A phenylalanine one step from the target's C-terminus sat at the heart of this site, with leucines, a tryptophan, a proline and two arginines around it. The target was barrier to autointegration factor from Popillia japonica, and the binder was a 125-residue nanobody, numbered sequentially rather than by an antibody scheme.

Target sequence: MKKHSNFVSEPMRNKPVGEVPGIGKTSAGRLDSRGYGESRDVLGKYLAVKGDEQRFRDFVMSNAGANSKSTGDCYKAMKEWTNNFL

Starting nanobody: DVQLVESGGGLVQPGGSLRLSCAASGRISRFTVMGWFRQAPGKAREFVVAIFPNDGTDDAVSLEGRFTISRDNAKNTVYLQINSLRPEDTAVYYCASGNLLEMFSFSALSSYDYWGQGTLVTVSS

The predicted pose of the binder on its target:
Amino acid sequence: MKKHSNFVSEPMRNKPVGEVPGIGKTSAGRLDSRGYGESRDVLGKYLAVKGDEQRFRDFVMSNAGANSKSTGDCYKAMKEWTNNFL
Amino acid sequence: DVQLVESGGGLVQPGGSLRLSCAASGRISRFTVMGWFRQAPGKAREFVVAIFPNDGTDDAVSLEGRFTISRDNAKNTVYLQINSLRPEDTAVYYCASGNLLEMFSFSALSSYDYWGQGTLVTVSS
């Protein structure tokens, strides 16, 4: 997908959290209201759980209200981005 | 703050090779990107190559393999290996660093917060 490939191939900077694959307008609003307004805030959580898939998925579902598929897309994006640069 | 000191510039003949060094010190993080830029007389400074925290790289426009970046993490030093030198490679070469979480793009000068003084490479004609 174009959103995924664009995201994982570029620096994050202050990209809005809605640019993260799997995070649409509604989920982005929920994350933003909880202090996770930028893509790098979500990366911060991924790194804090050391990339643990279930713990990261639990964060996304709880804070973004995302379904299982969208949550999986978000996990895969964070995993691939970190593999590409970190 | 990051301090960068380039070295290794000099006069070389066409077809020759040169390795530039950039010693880095200060606040270097797991997100630090190091890059090389160059500025020929009368021209704008241009992107050459960058190295990511995982040692992955991105080079600007050269598809010829003449410019290779590498890193020695033990010395906090990055290198630029320049092969098959041409007179048009004459320039001041600058080392720069930026933060992967703050960068807009790897090739944008504005993405790099700290710059060395530059080292001159002159390729005789």

All structures and effects on binding here were computational predictions, not measurements.

At the start, the binder's CDR1 and CDR2 gathered around target Phe85 and Leu86, while CDR3 reached across to target Pro11, Arg13, Arg40 and Trp81. Each variant was built on and compared with the best design so far, called the template.

In silico, the Phe52Leu/Met103Val variant's affinity declined steeply relative to the template. Phe52 in CDR2 had rested on target Phe85, and Met103 in CDR3 on target Pro11. Both replacements were smaller and may have left gaps, but no reliable pose emerged to show this.

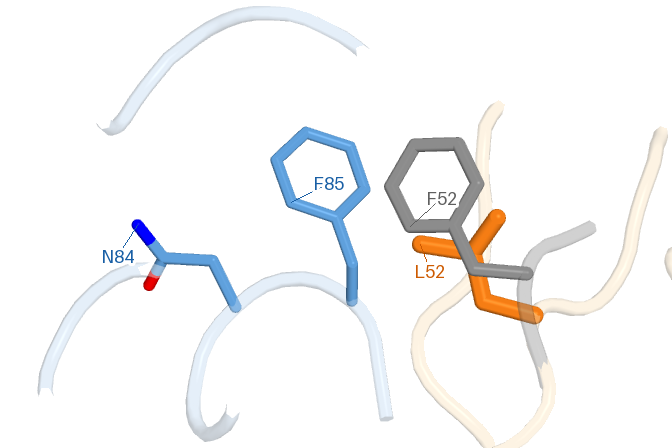
Phe52Leu beside target Asn84 and Phe85, with the old side chain gray, the new one orange and target residues blue. The close-ups each come from a single predicted structure, whose polar contacts are dashed; only those that persist from model to model count as bonds in the text.

The binder carrying Phe31Leu/Leu101Tyr showed a large predicted loss of affinity. Phe31 in CDR1 had covered target Leu47 and Leu86, while Leu101 in CDR3 hydrogen-bonded to target Arg40 through its backbone. The variant could not be placed with confidence, and neither swap could be singled out.

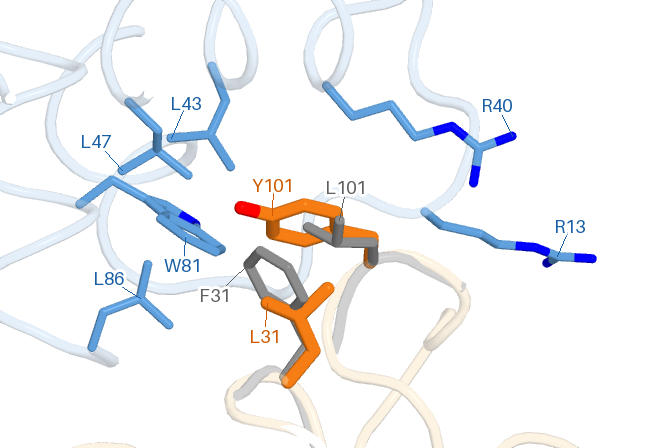
Leu101Tyr and Phe31Leu laid onto the earlier pose, near target Arg40, Leu47 and Leu86.

With Phe52Tyr/Asp58His, modelled binding rose, and this became the template. Tyr52 kept an aromatic ring against target Phe85, while position 58, also in CDR2, made no lasting target contact before or after. The contacts did not explain the gain or show which swap supplied it.

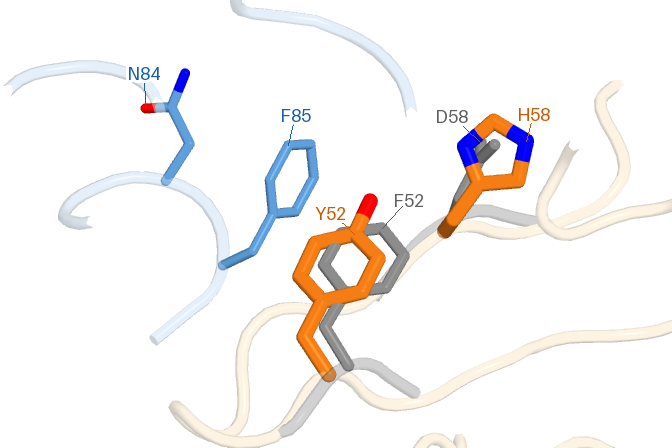
Phe52Tyr and Asp58His, shown with target Asn84 and Phe85.

The computed affinity of Phe31Tyr/Phe104Pro was on par with the template, which stayed in place. Tyr31 still covered target Leu47 and Leu86, and Pro104 in CDR3 lay against target Arg13 as phenylalanine had. Position 104 apparently did not need an aromatic ring.

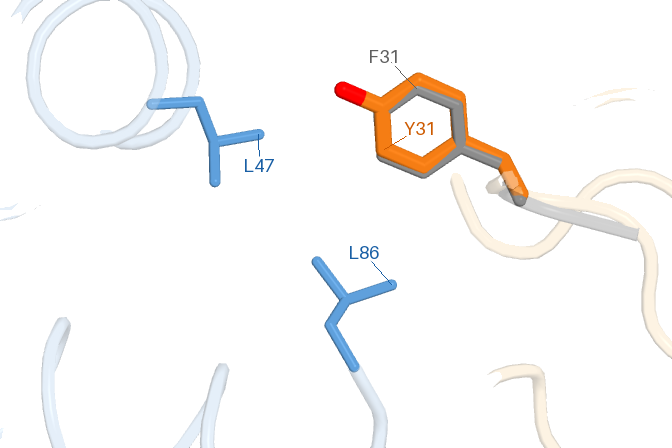
Phe31Tyr beside target Leu47 and Leu86.

Compared with the template, Phe31Ile/Phe106Trp lost predicted affinity. Ile31 no longer reached target Leu47 and only grazed Leu86, whereas Trp106 in CDR3 retained phenylalanine's contacts with target Pro11 and Phe85. Thinner packing at 31 was the likelier cause, though the larger ring at 106 may have contributed.

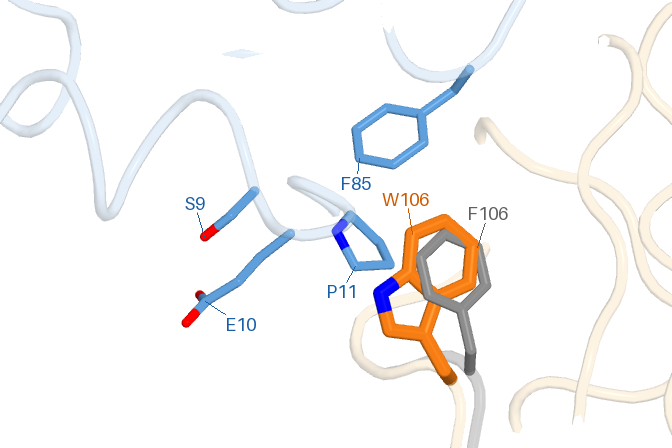
Phe106Trp near target Pro11 and Phe85.

On swapping in Glu102Leu/Met103Glu, modelled binding dropped sharply. In CDR3, Glu102 had formed a salt bridge with target Arg40 and a backbone hydrogen bond to target Arg13. No dependable pose remained. Leucine could not supply that charge, and moving the acid to 103 probably put it against the nonpolar ring of target Pro11.

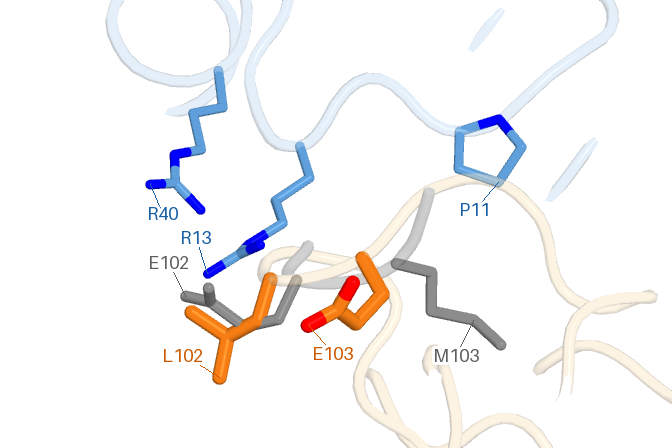
Met103Glu and Glu102Leu laid onto the earlier pose, with target Pro11, Arg13 and Arg40.

In silico, the affinity of Tyr52Leu/Leu101Tyr fell far below the template's. Tyr101 kept its backbone bond to target Arg40, added a hydrogen bond to that residue's backbone, and packed against it and target Leu43. Leu52 still touched target Phe85, but the binder's Asn54 lost its backbone-to-backbone hydrogen bond there. Extra contacts in CDR3 did not make a better design.

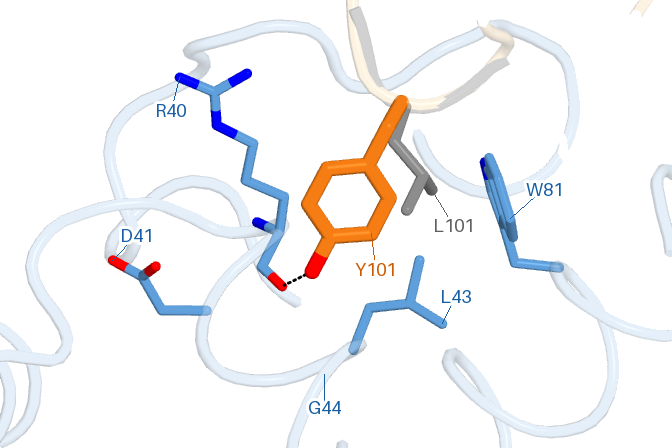
Leu101Tyr near target Arg40, Leu43 and Trp81.

The binder with Tyr52His/Phe106Tyr showed a severe loss of computed affinity. Both original rings had lain against target Phe85, with Phe106 also touching target Pro11. Making both more polar may have spoiled this hydrophobic cluster, although there was no trustworthy pose to check.

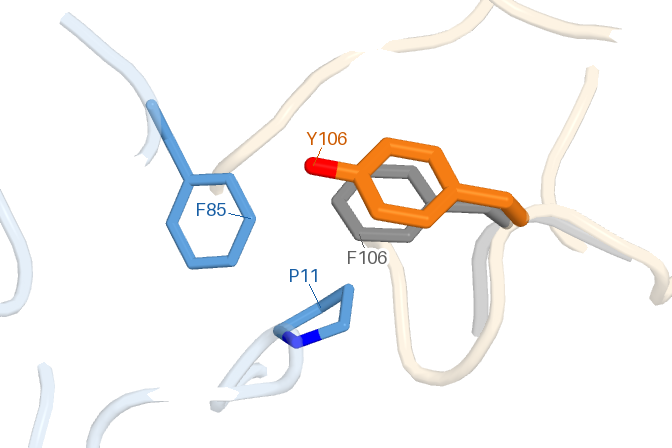
Phe106Tyr laid onto the earlier pose, beside target Pro11 and Phe85.

With Tyr52Leu/Ser105Ala, predicted binding dropped. Position 105 in CDR3 only brushed target Pro11 with either side chain. Leu52 maintained contact with target Phe85, yet the binder's Asn54 again lost its backbone bond to that residue. Seeing this with two different partner swaps suggested that the ring at 52 helped seat CDR2.

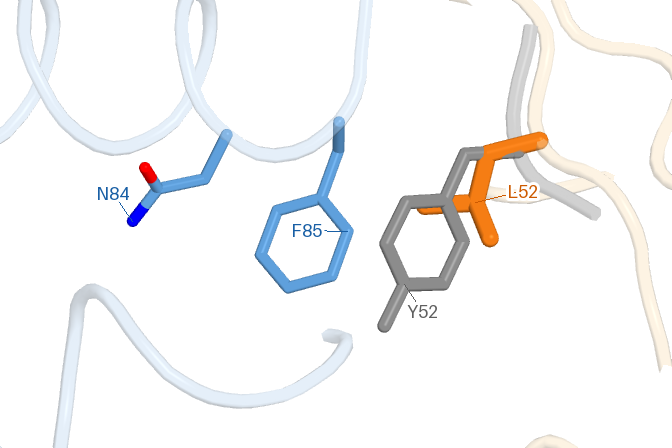
Tyr52Leu beside target Asn84 and Phe85.

The modelled affinity of Glu102Asp/Phe104Leu improved over the template, and both swaps were carried forward. Asp102 preserved the salt bridge to target Arg40 and the backbone bond to target Arg13, and Leu104 packed against Arg13. A shorter acid may have held the bridge with less flexibility, or leucine may have fitted the arginine's aliphatic stem better. The unchanged contacts could not settle this.

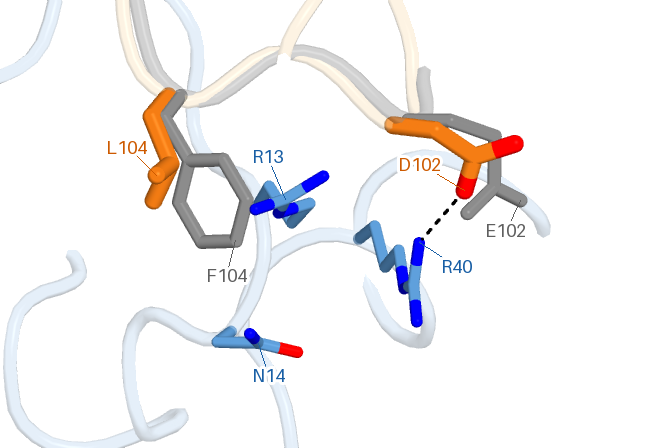
Phe104Leu and Glu102Asp with target Arg13, Asn14 and Arg40.

Against this new template, Pro53Leu/Leu100Phe showed a large predicted loss of affinity, with no credible pose. Pro53 in CDR2 had sat on target Leu86, and Leu100 in CDR3 had nestled among target Trp81, Phe85 and Leu86. A ring may have crowded that space, and losing proline may have loosened CDR2.

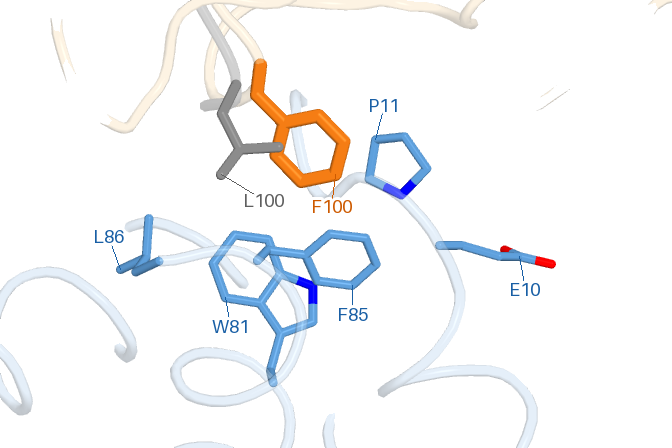
Leu100Phe near target Trp81, Phe85 and Leu86.

For Arg30Tyr/Leu101Arg, computed binding fell steeply, and the binding mode was uncertain. Arg30 in CDR1 had only skimmed target Leu86, while Leu101 had bonded to target Arg40 through its backbone. Another arginine there could have been repelled, but Tyr101 had also appeared only in losing variants, so bulk was a possible problem too.

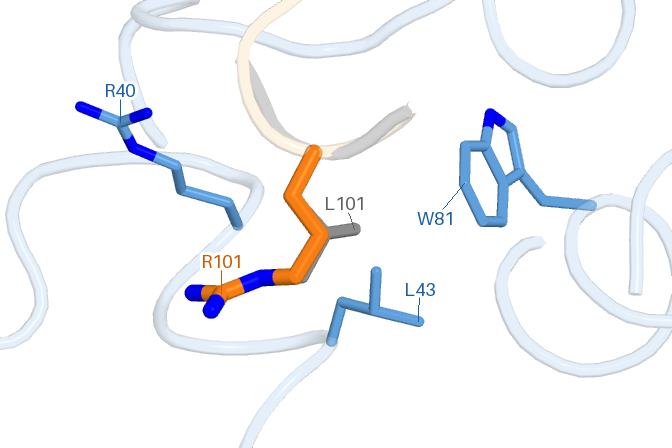
Leu101Arg near target Arg40, Leu43 and Trp81.

In silico, Tyr52Ile/Leu104Asn had much lower affinity than the template. Ile52 still met target Phe85. Asn104 kept contact with target Arg13 and added a hydrogen bond, and the binder's Leu101 gained a backbone bond there. However, Asp102 and Met103 lost their backbone bonds to that arginine, and Leu100 lost target Leu86. CDR3 seemed to have shifted, though the missing ring at 52 could also have been costly.

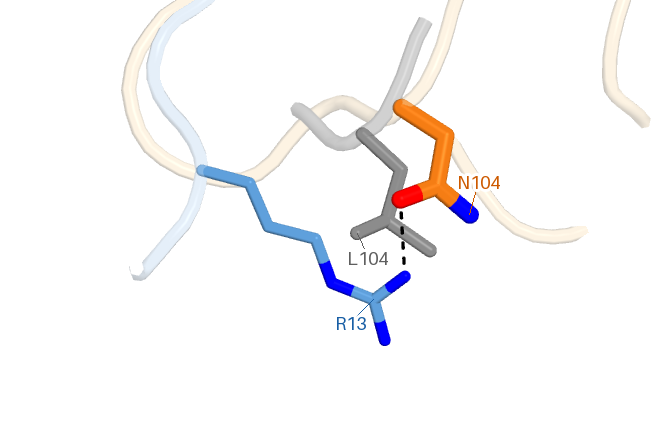
Leu104Asn beside target Arg13.

The binder carrying Asp102Ser/Ser105Glu showed a major loss of modelled affinity. Ser102 gave up the salt bridge and backbone bond, making only glancing contact with target Arg13 and Arg40. Glu105 hardly reached target Pro11 and did not replace the bridge. Leu100 also lost target Leu86, and Met103 its backbone bond with Arg13, suggesting that the acid at 102 anchored the wider loop.

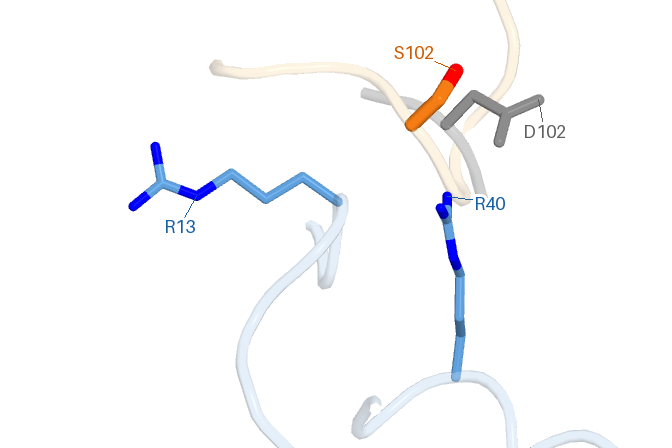
Asp102Ser with target Arg13 and Arg40.

With Pro53Met/Ser110Tyr, predicted binding dropped heavily and no convincing pose was found. Ser110 in CDR3 had made only slight contact with target Arg13, whereas Pro53 had packed against target Leu86. Proline's compact, rigid ring may again have been missed, but the added bulk at 110 was not tested separately.

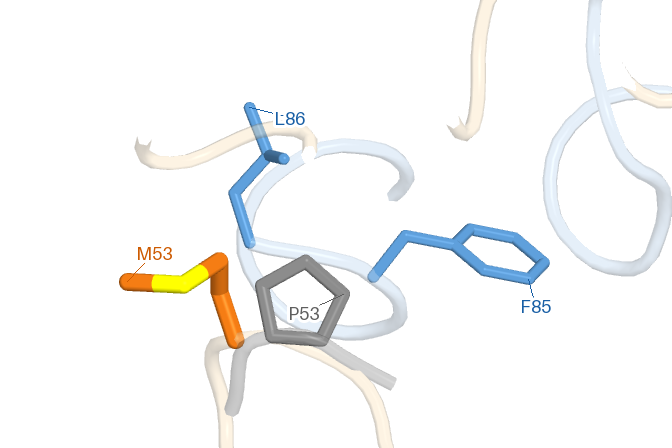
Pro53Met near target Phe85 and Leu86.

The computed affinity of Pro53Phe/Asn54Asp declined sharply, again without a reliable pose. Asn54 in CDR2 had hydrogen-bonded to the backbone of target Asn83, Asn84 and Phe85, and packed against Phe85 and Leu86. Aspartate lacks asparagine's side-chain donor and would probably suit exposed backbone carbonyls poorly. The neighbouring proline was removed as well, so the blame could not be divided.

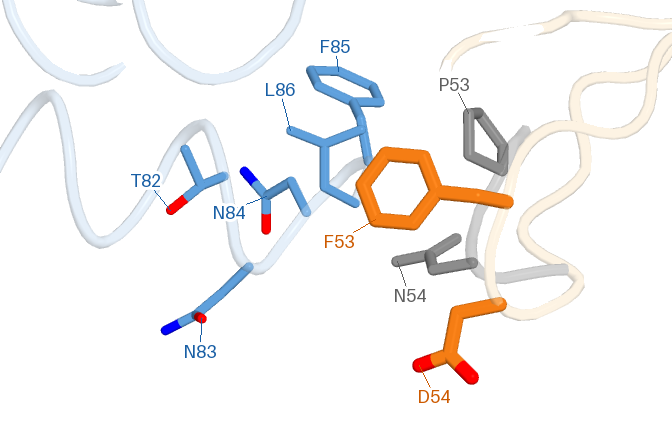
Asn54Asp and Pro53Phe laid onto the earlier pose, with target Asn83, Asn84, Phe85 and Leu86.

Relative to the template, Asn54Tyr/Phe106Met showed a large predicted loss of affinity, and the binder adopted a different pose. Tyr54 left the target's C-terminal backbone to pack against target Leu47 and Ala48, with a backbone hydrogen bond to target Lys50. Met106 touched target Leu86 instead of Pro11 and Phe85. Losing the asparagine's hydrogen bonds plausibly helped dislodge the binder.

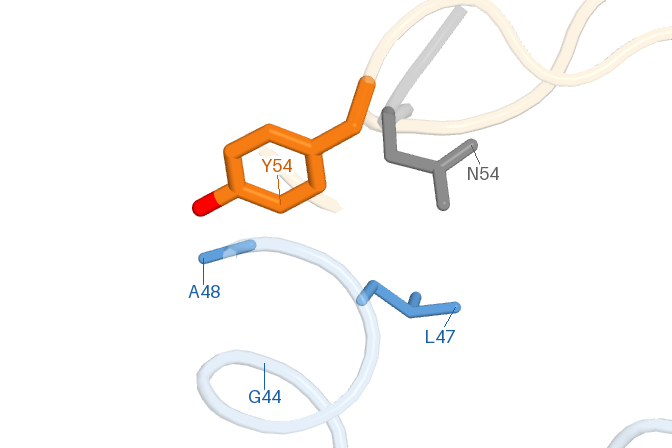
Asn54Tyr with the old binder laid onto the new pose, near target Gly44, Leu47 and Ala48.

On trying Phe31Trp/Met103His, modelled binding fell a long way, and the placement became uncertain. Tryptophan may have been too broad for the spot phenylalanine filled on target Leu47 and Leu86. Histidine may equally have disturbed methionine's packing on target Pro11 and its backbone bond with target Arg13.

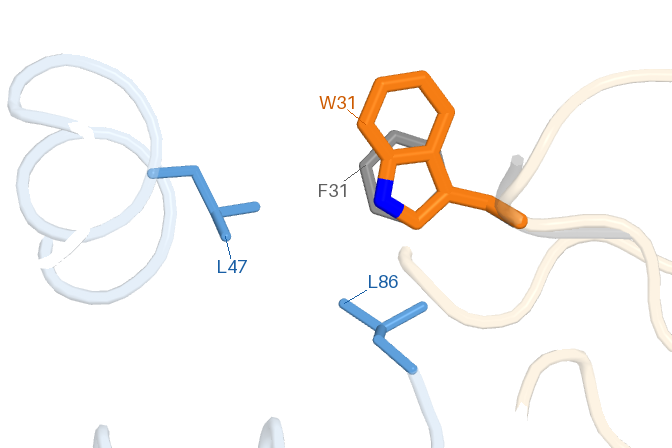
Phe31Trp laid onto the earlier pose, beside target Leu47 and Leu86.

The best design overall carried Phe52Tyr/Asp58His/Glu102Asp/Phe104Leu. It was predicted to bind far better than the start, with moderate confidence in the modelled interface.

Final nanobody: DVQLVESGGGLVQPGGSLRLSCAASGRISRFTVMGWFRQAPGKAREFVVAIYPNDGTHDAVSLEGRFTISRDNAKNTVYLQINSLRPEDTAVYYCASGNLLDMLSFSALSSYDYWGQGTLVTVSS

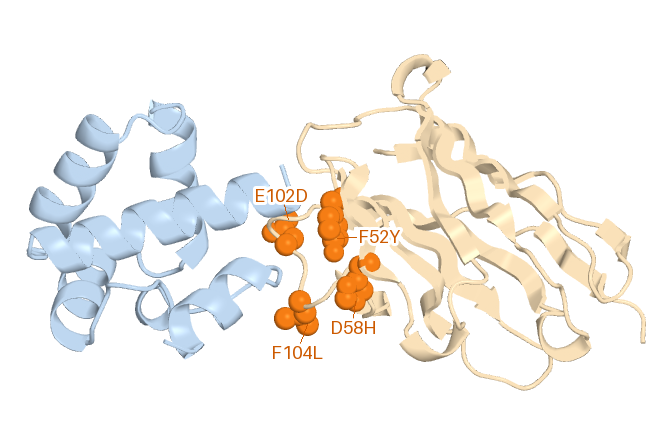
The final complex, with the target pale blue, the binder pale orange and side chains that differ from the start as orange spheres.

Since every variant paired two swaps, single-position preferences remained inferences. Around the target's C-terminus, the predictions favored a six-membered aromatic ring at binder positions 31 and 52, covering target Leu47/Leu86 and Phe85 respectively. They also favored keeping Pro53 on target Leu86, and Asn54 to hydrogen-bond with the target backbone.

In CDR3, they favored Leu100 among target Trp81, Phe85 and Leu86, with Met103 and Phe106 on target Pro11. Position 102 called for an acid to pair with target Arg40, aspartate in the best design, and position 104 for a nonpolar side chain against target Arg13, leucine in the best design. The changes to avoid were aliphatic replacements at 31 or 52, bulkier residues at 53, 100 or 101, more polar ones on the hydrophobic cluster, and anything that sacrificed the salt bridge or the backbone hydrogen bonds of CDR2 and CDR3.